# Side-chain choices for a minibinder against a mycobacterial hydrolase-fold protein

A phenylalanine near the end of the target's first helix was the landmark of this site. The target was an alpha/beta hydrolase-fold protein from an unclassified Mycobacterium, and its partner was a 90-residue minibinder. All structures and binding effects here were predicted by computation, and none was measured.

Target: MTKDLVPYLISRFGVSPKAENWGLAGWSSGATCALNTAVRNPEMFSAFVWPDGTLGPNAGTKDQTIARLFGGDQAAWEAFDPKTVITRHGPYDSMAAWLDVGENTPTVHRDPTTTPPSEEAIAGWDTFSEEHASNANKLCALLSGYNVECSVVGYQGGHDFQAASTAFDAALPWLAWRLGTPSVRERPLPGSDGN

Starting binder: MKKIKLSDIVFYFGVPPKEDDEPKLNNILEPDEVLFVIIGDDGSVFTFKAPFKKFFKFIKKLMKKGLKDIEVEDEEELEEILEEILEEEE

The two are predicted to dock like this:
């Protein structure tokens, strides 16, 4: 779908073919989809917004998820596990991410680096954890270690529709600025000015 | 009756950055517009453009209503639903 859709949109609407002008956003499971799509297609996308997502596809326990979403095929699940995808496809040349989390999570910004968490540490991460702040910080550390600038951005609230509205109010202006939308005020990732 | 449930996936696409003053024949977005896409659960693609402030309002209201609870037959029906959602805030 993505590989067919983007060429069609470029042809139909005359938008830029450059990844620097393309980004993704979603909410919760849609955030996980946005993450997966971006990191699997860095030639097409350069930014994404991940409000309150998961570390990977999730429909219960690992066994339940594989059974319910992947027909019992563990290899298929692994192909959509962002931890696996990022490790195999990274580093990224020009990618940035906004990761929202509730519960008054402190803002954390990470510069791009080439020093990811160890493979042993990543292997110990529980993809199915519901510790949202921990998940966002792990994802940002992983992304940063594969040359992705990212911020974890806190908002007041939990996992609900009000939180979704609050997260998008903050993140979408950043995304619009990042992607080169004209007449949008400069909006770097929160925390990126060194403090 | 054949209805398509919308998905949680929201694509956001900016306008092209200005590279040069050369004419661009394919630039159909207004200067403050963004292109966005809503995906149905059967893979159907619904493509919209709007000023980015209006896009905000749409996305916020879609999230409040539960995107996956909306079923449509086609893009025209979706546009009607989105307009109704915006009018409810008046």
């Amino acid at each position: 779908m993505t590989k067919d859709l983007v060429p069609y949109l470029i042809s139909r609407f005359g938008v830029s073919p450059k990844a620097e002008n393309w980004g993704l956003a979603g909410w919760s499971s849609g955030a996980t989809c946005a993450l997966n799509t971006a990191v699997r297609n860095p030639e097409m996308f350069s930014a994404f917004v991940w409000p309150d997502g998961t570390l990977g596809p999730n429909a219960g326990t690992k066994d339940q998820t594989i059974a319910r979403l992947f027909g019992g095929d563990q290899a298929a699940w692994e192909a959509f596990d962002p931890k696996t995808v990022i490790t195999r496809h990274g580093p990224y040349d020009s990618m940035a991410a906004w990761l929202d989390v509730g519960e008054n999570t402190p803002t954390v910004h990470r510069d791009p680096t080439t020093t990811p968490p160890s493979e042993e540490a990543i292997a110990g991460w529980d993809t199915f954890s519901e510790e949202h702040a921990s998940n966002a910080n792990k994802l940002c550390a992983l992304l940063s270690g594969y040359n992705v600038e990212c911020s974890v951005v806190g908002y007041q609230g939990g996992h609900d529709f009000q939180a979704a509205s609050t997260a998008f109010d903050a993140a979408l202006p950043w995304l619009a600025w990042r992607l080169g939308t004209p007449s949008v005020r400069e909006r770097p990732l929160p925390g990126s000015d060194g403090n | 009756m054949k209805k398509i449930k919308l998905s949680d996936i929201v694509f956001y696409f900016g306008v092209p950055p200005k590279e040069d003053d050369e004419p661009k024949l394919n630039n159909i977005l207004e200067p403050d517009e963004v292109l966005f896409v809503i995906i149905g659960d059967d893979g159907s693609v619904f493509t919209f453009k709007a000023p980015f402030k209006k896009f905000f309002k749409f996305i916020k209201k879609l999230m409040k209503k539960g995107l996956k609870d909306i079923e449509v037959e086609d893009e025209e029906e979706l546009e009607e639903i989105l307009e109704e959602i915006l009018e409810e805030e008046e």

Each design was made from the best one so far, called the template.

## The second strand and the neighbouring sheet

G14A added a methyl group to the binder's second strand, where Gly14 had only grazed target Val15 and Asn21. The predicted binding improved, and this design became the template. Ala14 packed against target Val15 and Trp22, while binder residues 27 to 29 gained contacts with target Phe13, Gly14 and Val15. The methyl probably filled a small gap and steadied the strand.

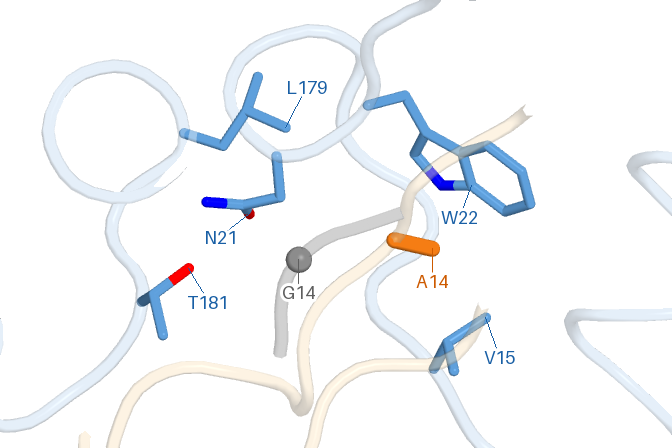
G14A near target Val15, Asn21 and Trp22, with the old residue gray, the new one orange and target residues blue. Only one of the repeated predictions is pictured each time, with dashes for its possible hydrogen bonds; the discussion ignores those that don't recur across predictions.

V15F/V45L enlarged two binder valines. Val15 had made backbone hydrogen bonds with target Ser16 and Asn21 and touched Thr181, while Val45 had rested on target Leu5. Modelled binding strength seemed far lower than the template's. No reliable complex emerged, so crowding was only a guess, and neither substitution could be singled out.

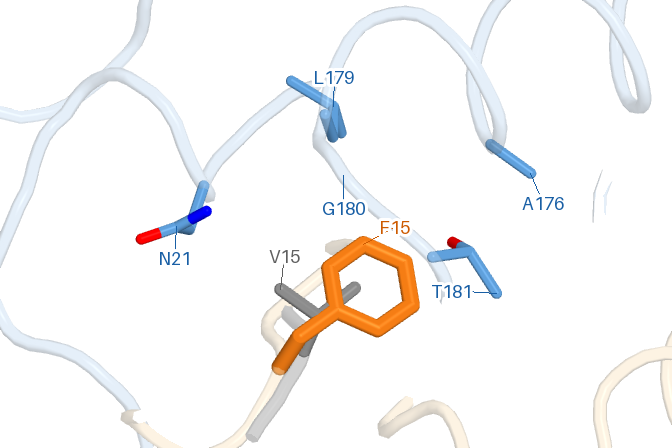
V15F beside target Asn21, Leu179, Gly180 and Thr181.

L35W replaced a leucine in the binder's third strand that had nestled against target Leu9, Val15 and the landmark Phe13. In the prediction, this binder badly underperformed the template. It had no convincing placement, perhaps because the indole was too large for a patch that leucine already filled.

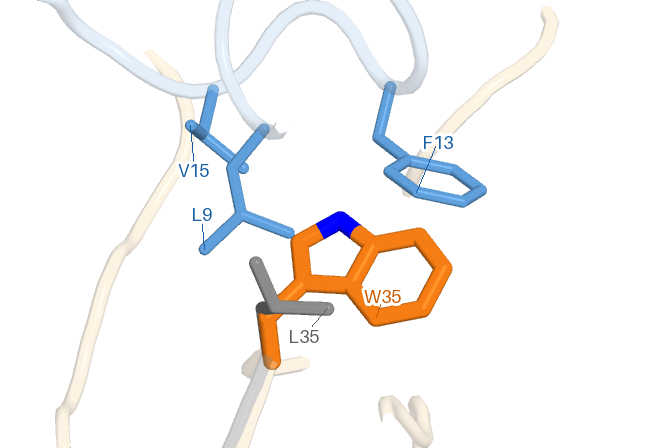
L35W with target Leu9, Phe13 and Val15.

P31Y/L35Y put tyrosine at that same position and at binder Pro31, a loop residue that had brushed target Pro182. The computed interface was likely much worse than the template's, and the binding mode was again uncertain. This fitted a size limit at position 35, although losing the proline may also have mattered.

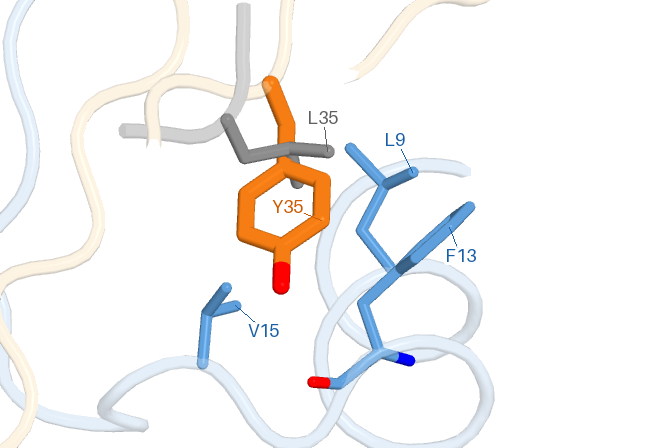
L35Y, overlaid on the template's pose, with target Leu9, Phe13 and Val15.

## The loops and the first helix

D8E lengthened a binder loop aspartate that had hydrogen-bonded to target Ser29. It appeared to improve predicted binding and was carried forward. Glu8 only skimmed target Ser29 and Gly30, so the contacts did not explain the gain.

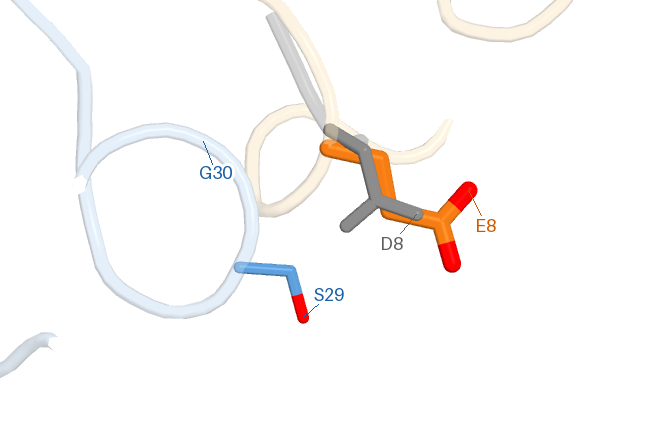
D8E next to target Ser29 and Gly30.

F56L/I59V trimmed the binder's first helix, where Phe56 had lain against target Leu172 and Pro173, and Ile59 against target Phe168 and Leu172. Predicted binding came out about unchanged, and the template stayed. Both smaller residues kept those partners. Binder Phe52 shifted from target Thr181 to Leu172, Pro173 and Val184, and binder Ser7 left target Trp27. This face apparently tolerated smaller hydrophobic groups.

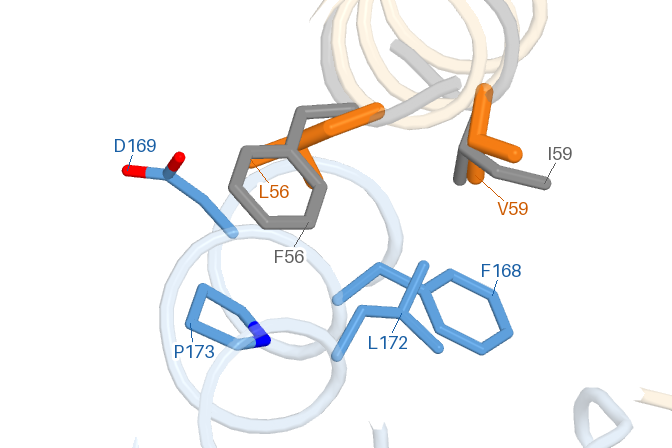
F56L/I59V facing target Phe168, Asp169, Leu172 and Pro173.

N26E placed a charge in a binder loop, where Asn26 had hydrogen-bonded to the backbone of target Ile10 and Ser11. Expected binding strength fell far below the template's. Glu26 found no lasting contact, and binder Asn27, Ile28 and Ser7 also lost interactions. An amide can donate hydrogen bonds to backbone carbonyls and a carboxylate cannot, which plausibly released the loop.

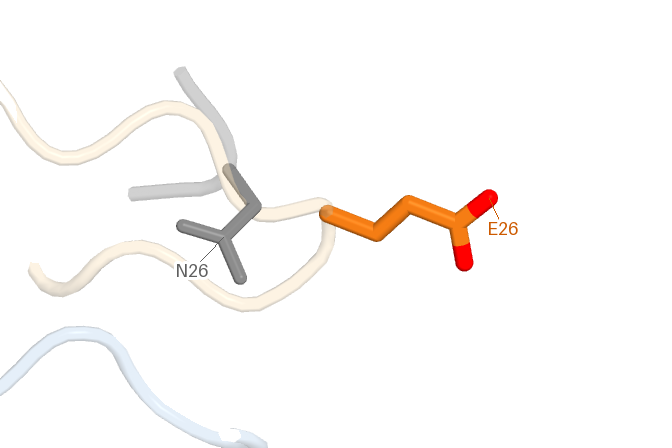
N26E, with the old binder superimposed on the new pose.

V34H changed a third-strand valine that had scarcely reached target Thr181. As modelled, the binder underperformed the template. His34 packed against Thr181 and hydrogen-bonded to it, but binder Val45 came off target Leu5. The new bond may not have repaid the cost of desolvating histidine and shifting the sheet.

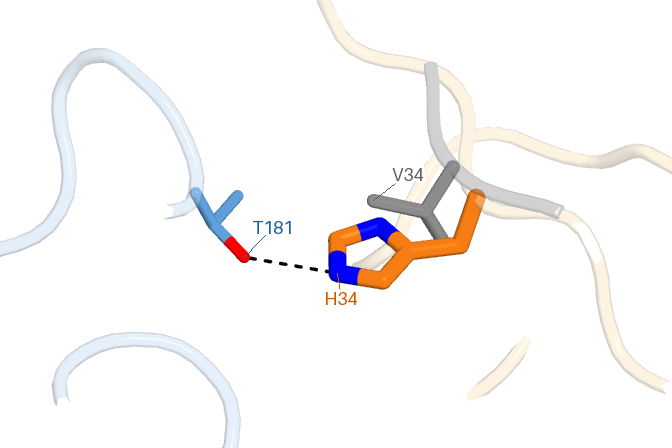
V34H beside target Thr181.

P17H replaced a binder loop proline that had sat against target Val15 and Ser16. The predicted interface was likely worse than the template's. His17 kept those partners, reached target Pro17 and made a backbone hydrogen bond with target Gly14, but binder Asn26, Asn27 and Ile28 lost contacts. Proline's rigidity had perhaps helped hold that stretch in place.

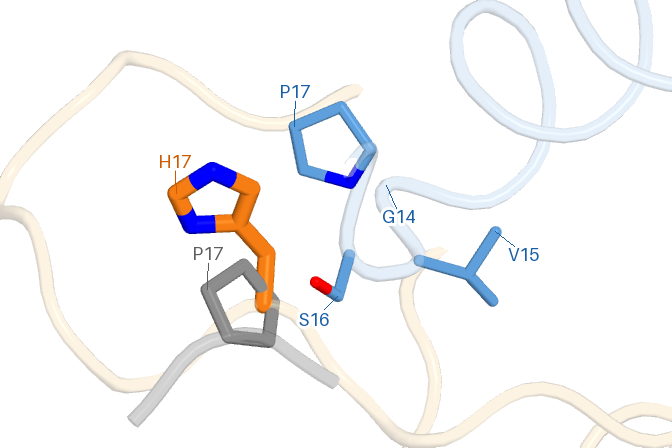
P17H with target Gly14, Val15, Ser16 and Pro17.

## The strand pairing and the helix face

F11S/F52L removed two binder aromatics. Phe11 had met target Ala25 through both packing and backbone pairing, and Phe52 had touched target Ala176 and Thr181. Together they appeared to impair predicted binding severely. Ser11 kept only the backbone bond and Leu52 only Ala176. Binder Tyr12 and Phe13 gained contacts, while binder Pro17, Asn26 and Val45 lost some. Reduced hydrophobic burial was a likely cause, though the two substitutions could not be separated.

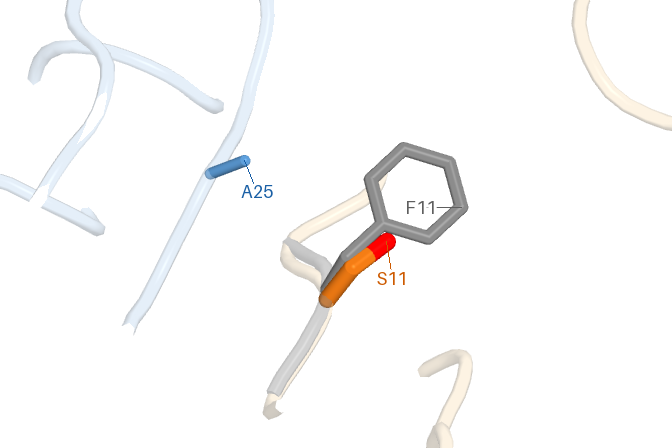
F11S opposite target Ala25.

F56K/M63F altered the binder helix, where Phe56 had covered target Leu172 and Pro173, and Met63 had met target Phe161, Ser165 and Phe168. The computed call was improved binding, and both substitutions entered the template. Lys56 kept Pro173 and formed a salt bridge with target Asp169, as binder Lys60 lost its own. Phe63 retained the methionine's partners and added target Trp27 and Ala164. Either the charge pairing or the fuller aromatic cluster could have been responsible.

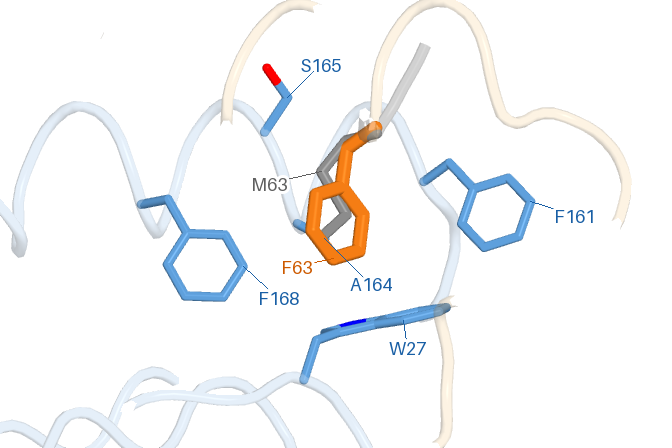
M63F among target Trp27, Phe161, Ala164, Ser165 and Phe168.

## Around the target's first helix and following loop

A14P/N26L changed binder Ala14, which had packed against target Val15 and Trp22, and binder Asn26, by then only lightly touching target Phe13 and Gly14. Predicted affinity seemed far lower than the template's. Pro14 kept the alanine's partners and Leu26 made a backbone bond with target Gly14, but binder Asn27 and Leu29 lost packing. Proline may have strained the strand, or the loop may have needed asparagine, as N26E had suggested.

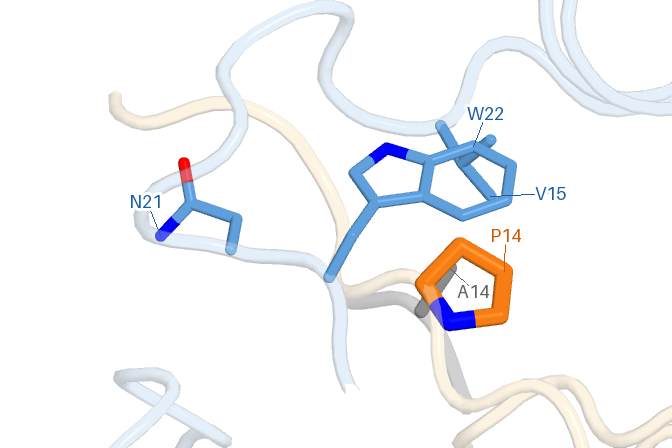
A14P near target Val15, Asn21 and Trp22.

L29E/L35S made two binder leucines polar. Both had covered target Phe13 and Val15, and Leu35 had also reached Leu9. When modelled, this binder fell far short of the template. No trustworthy pose was found, plausibly because glutamate and serine offered little to a greasy patch.

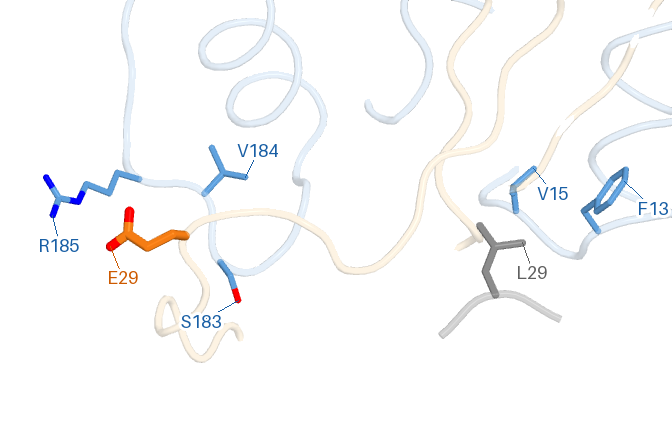
L29E, overlaid on the template's pose, near target Phe13, Val15, Val184 and Arg185.

V45S put a hydroxyl in the binder's fourth strand, where Val45 had touched target Met1 and Leu5. The computed interface was likely about equal to the template's, so the substitution was not kept. Ser45 made no persistent contact, while binder Phe52 picked up target Val184. The valine's packing had probably contributed little.

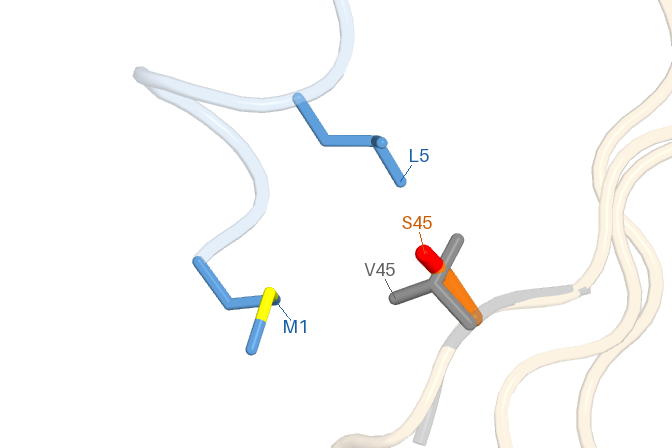
V45S near target Met1 and Leu5.

V15I/L25A changed two binder loop residues. Val15 had paired with the backbone of target Ser16 and Asn21 and packed against Asn21, Leu179 and Thr181, whereas Leu25 had no regular target partner. The pair appeared to improve predicted binding and was kept. Ile15 preserved the backbone bonds and traded Leu179 for target Gly180, and Ala25 remained unengaged. Binder Lys60 regained its salt bridge with target Asp169, while binder Asn27 and Ile28 lost contacts. Isoleucine may have fitted better while keeping valine's branched shape, but an indirect effect of Ala25 remained possible.

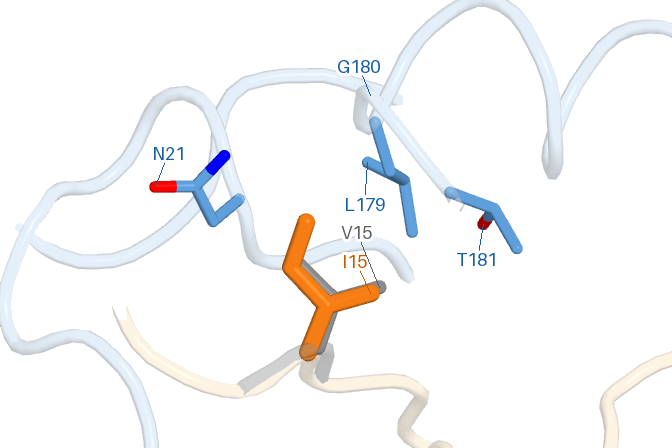
V15I beside target Asn21, Leu179, Gly180 and Thr181.

## The whole interface

The best design carried D8E/G14A/V15I/L25A/F56K/M63F. It was predicted to bind far better than the start, with a confidently modelled interface.

Final binder: MKKIKLSEIVFYFAIPPKEDDEPKANNILEPDEVLFVIIGDDGSVFTFKAPFKKFKKFIKKLFKKGLKDIEVEDEEELEEILEEILEEEE

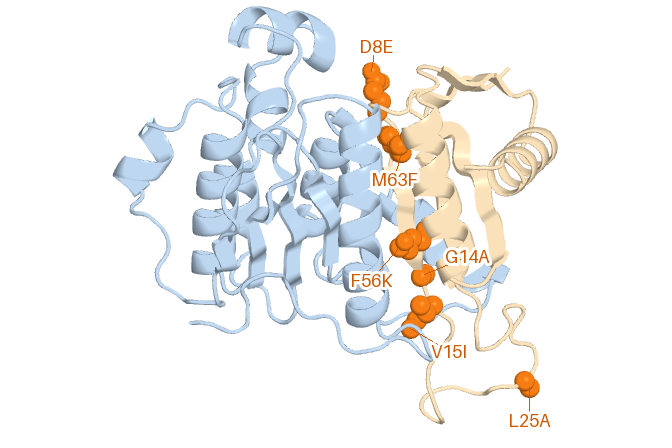
The final complex, with the target pale blue, the binder pale orange and the substituted side chains as orange spheres.

The predictions favored a binder strand paired with the target backbone at Gly23 and Ala25, carrying aromatics at binder positions 11 to 13 and followed by alanine at 14 and a branched aliphatic at 15. They favored leucines at 29 and 35 over the hydrophobic patch around target Phe13. On the binder helix, the preferred combination had Phe52 and Ile59 against target Leu172, lysines at 56 and 60 beside target Asp169, and Phe63 among the target's aromatics. In the loops, Glu8, Pro17 and Asn26 were preferred, while strand position 45 tolerated serine.

The predictions argued against large aromatics at 35, glutamate at 26, and histidine at 17 or 34. With less certainty, since these came in pairs, they also disfavored polar residues at 29 and 35, phenylalanine at 15, proline at 14, and smaller side chains at 11 and 52.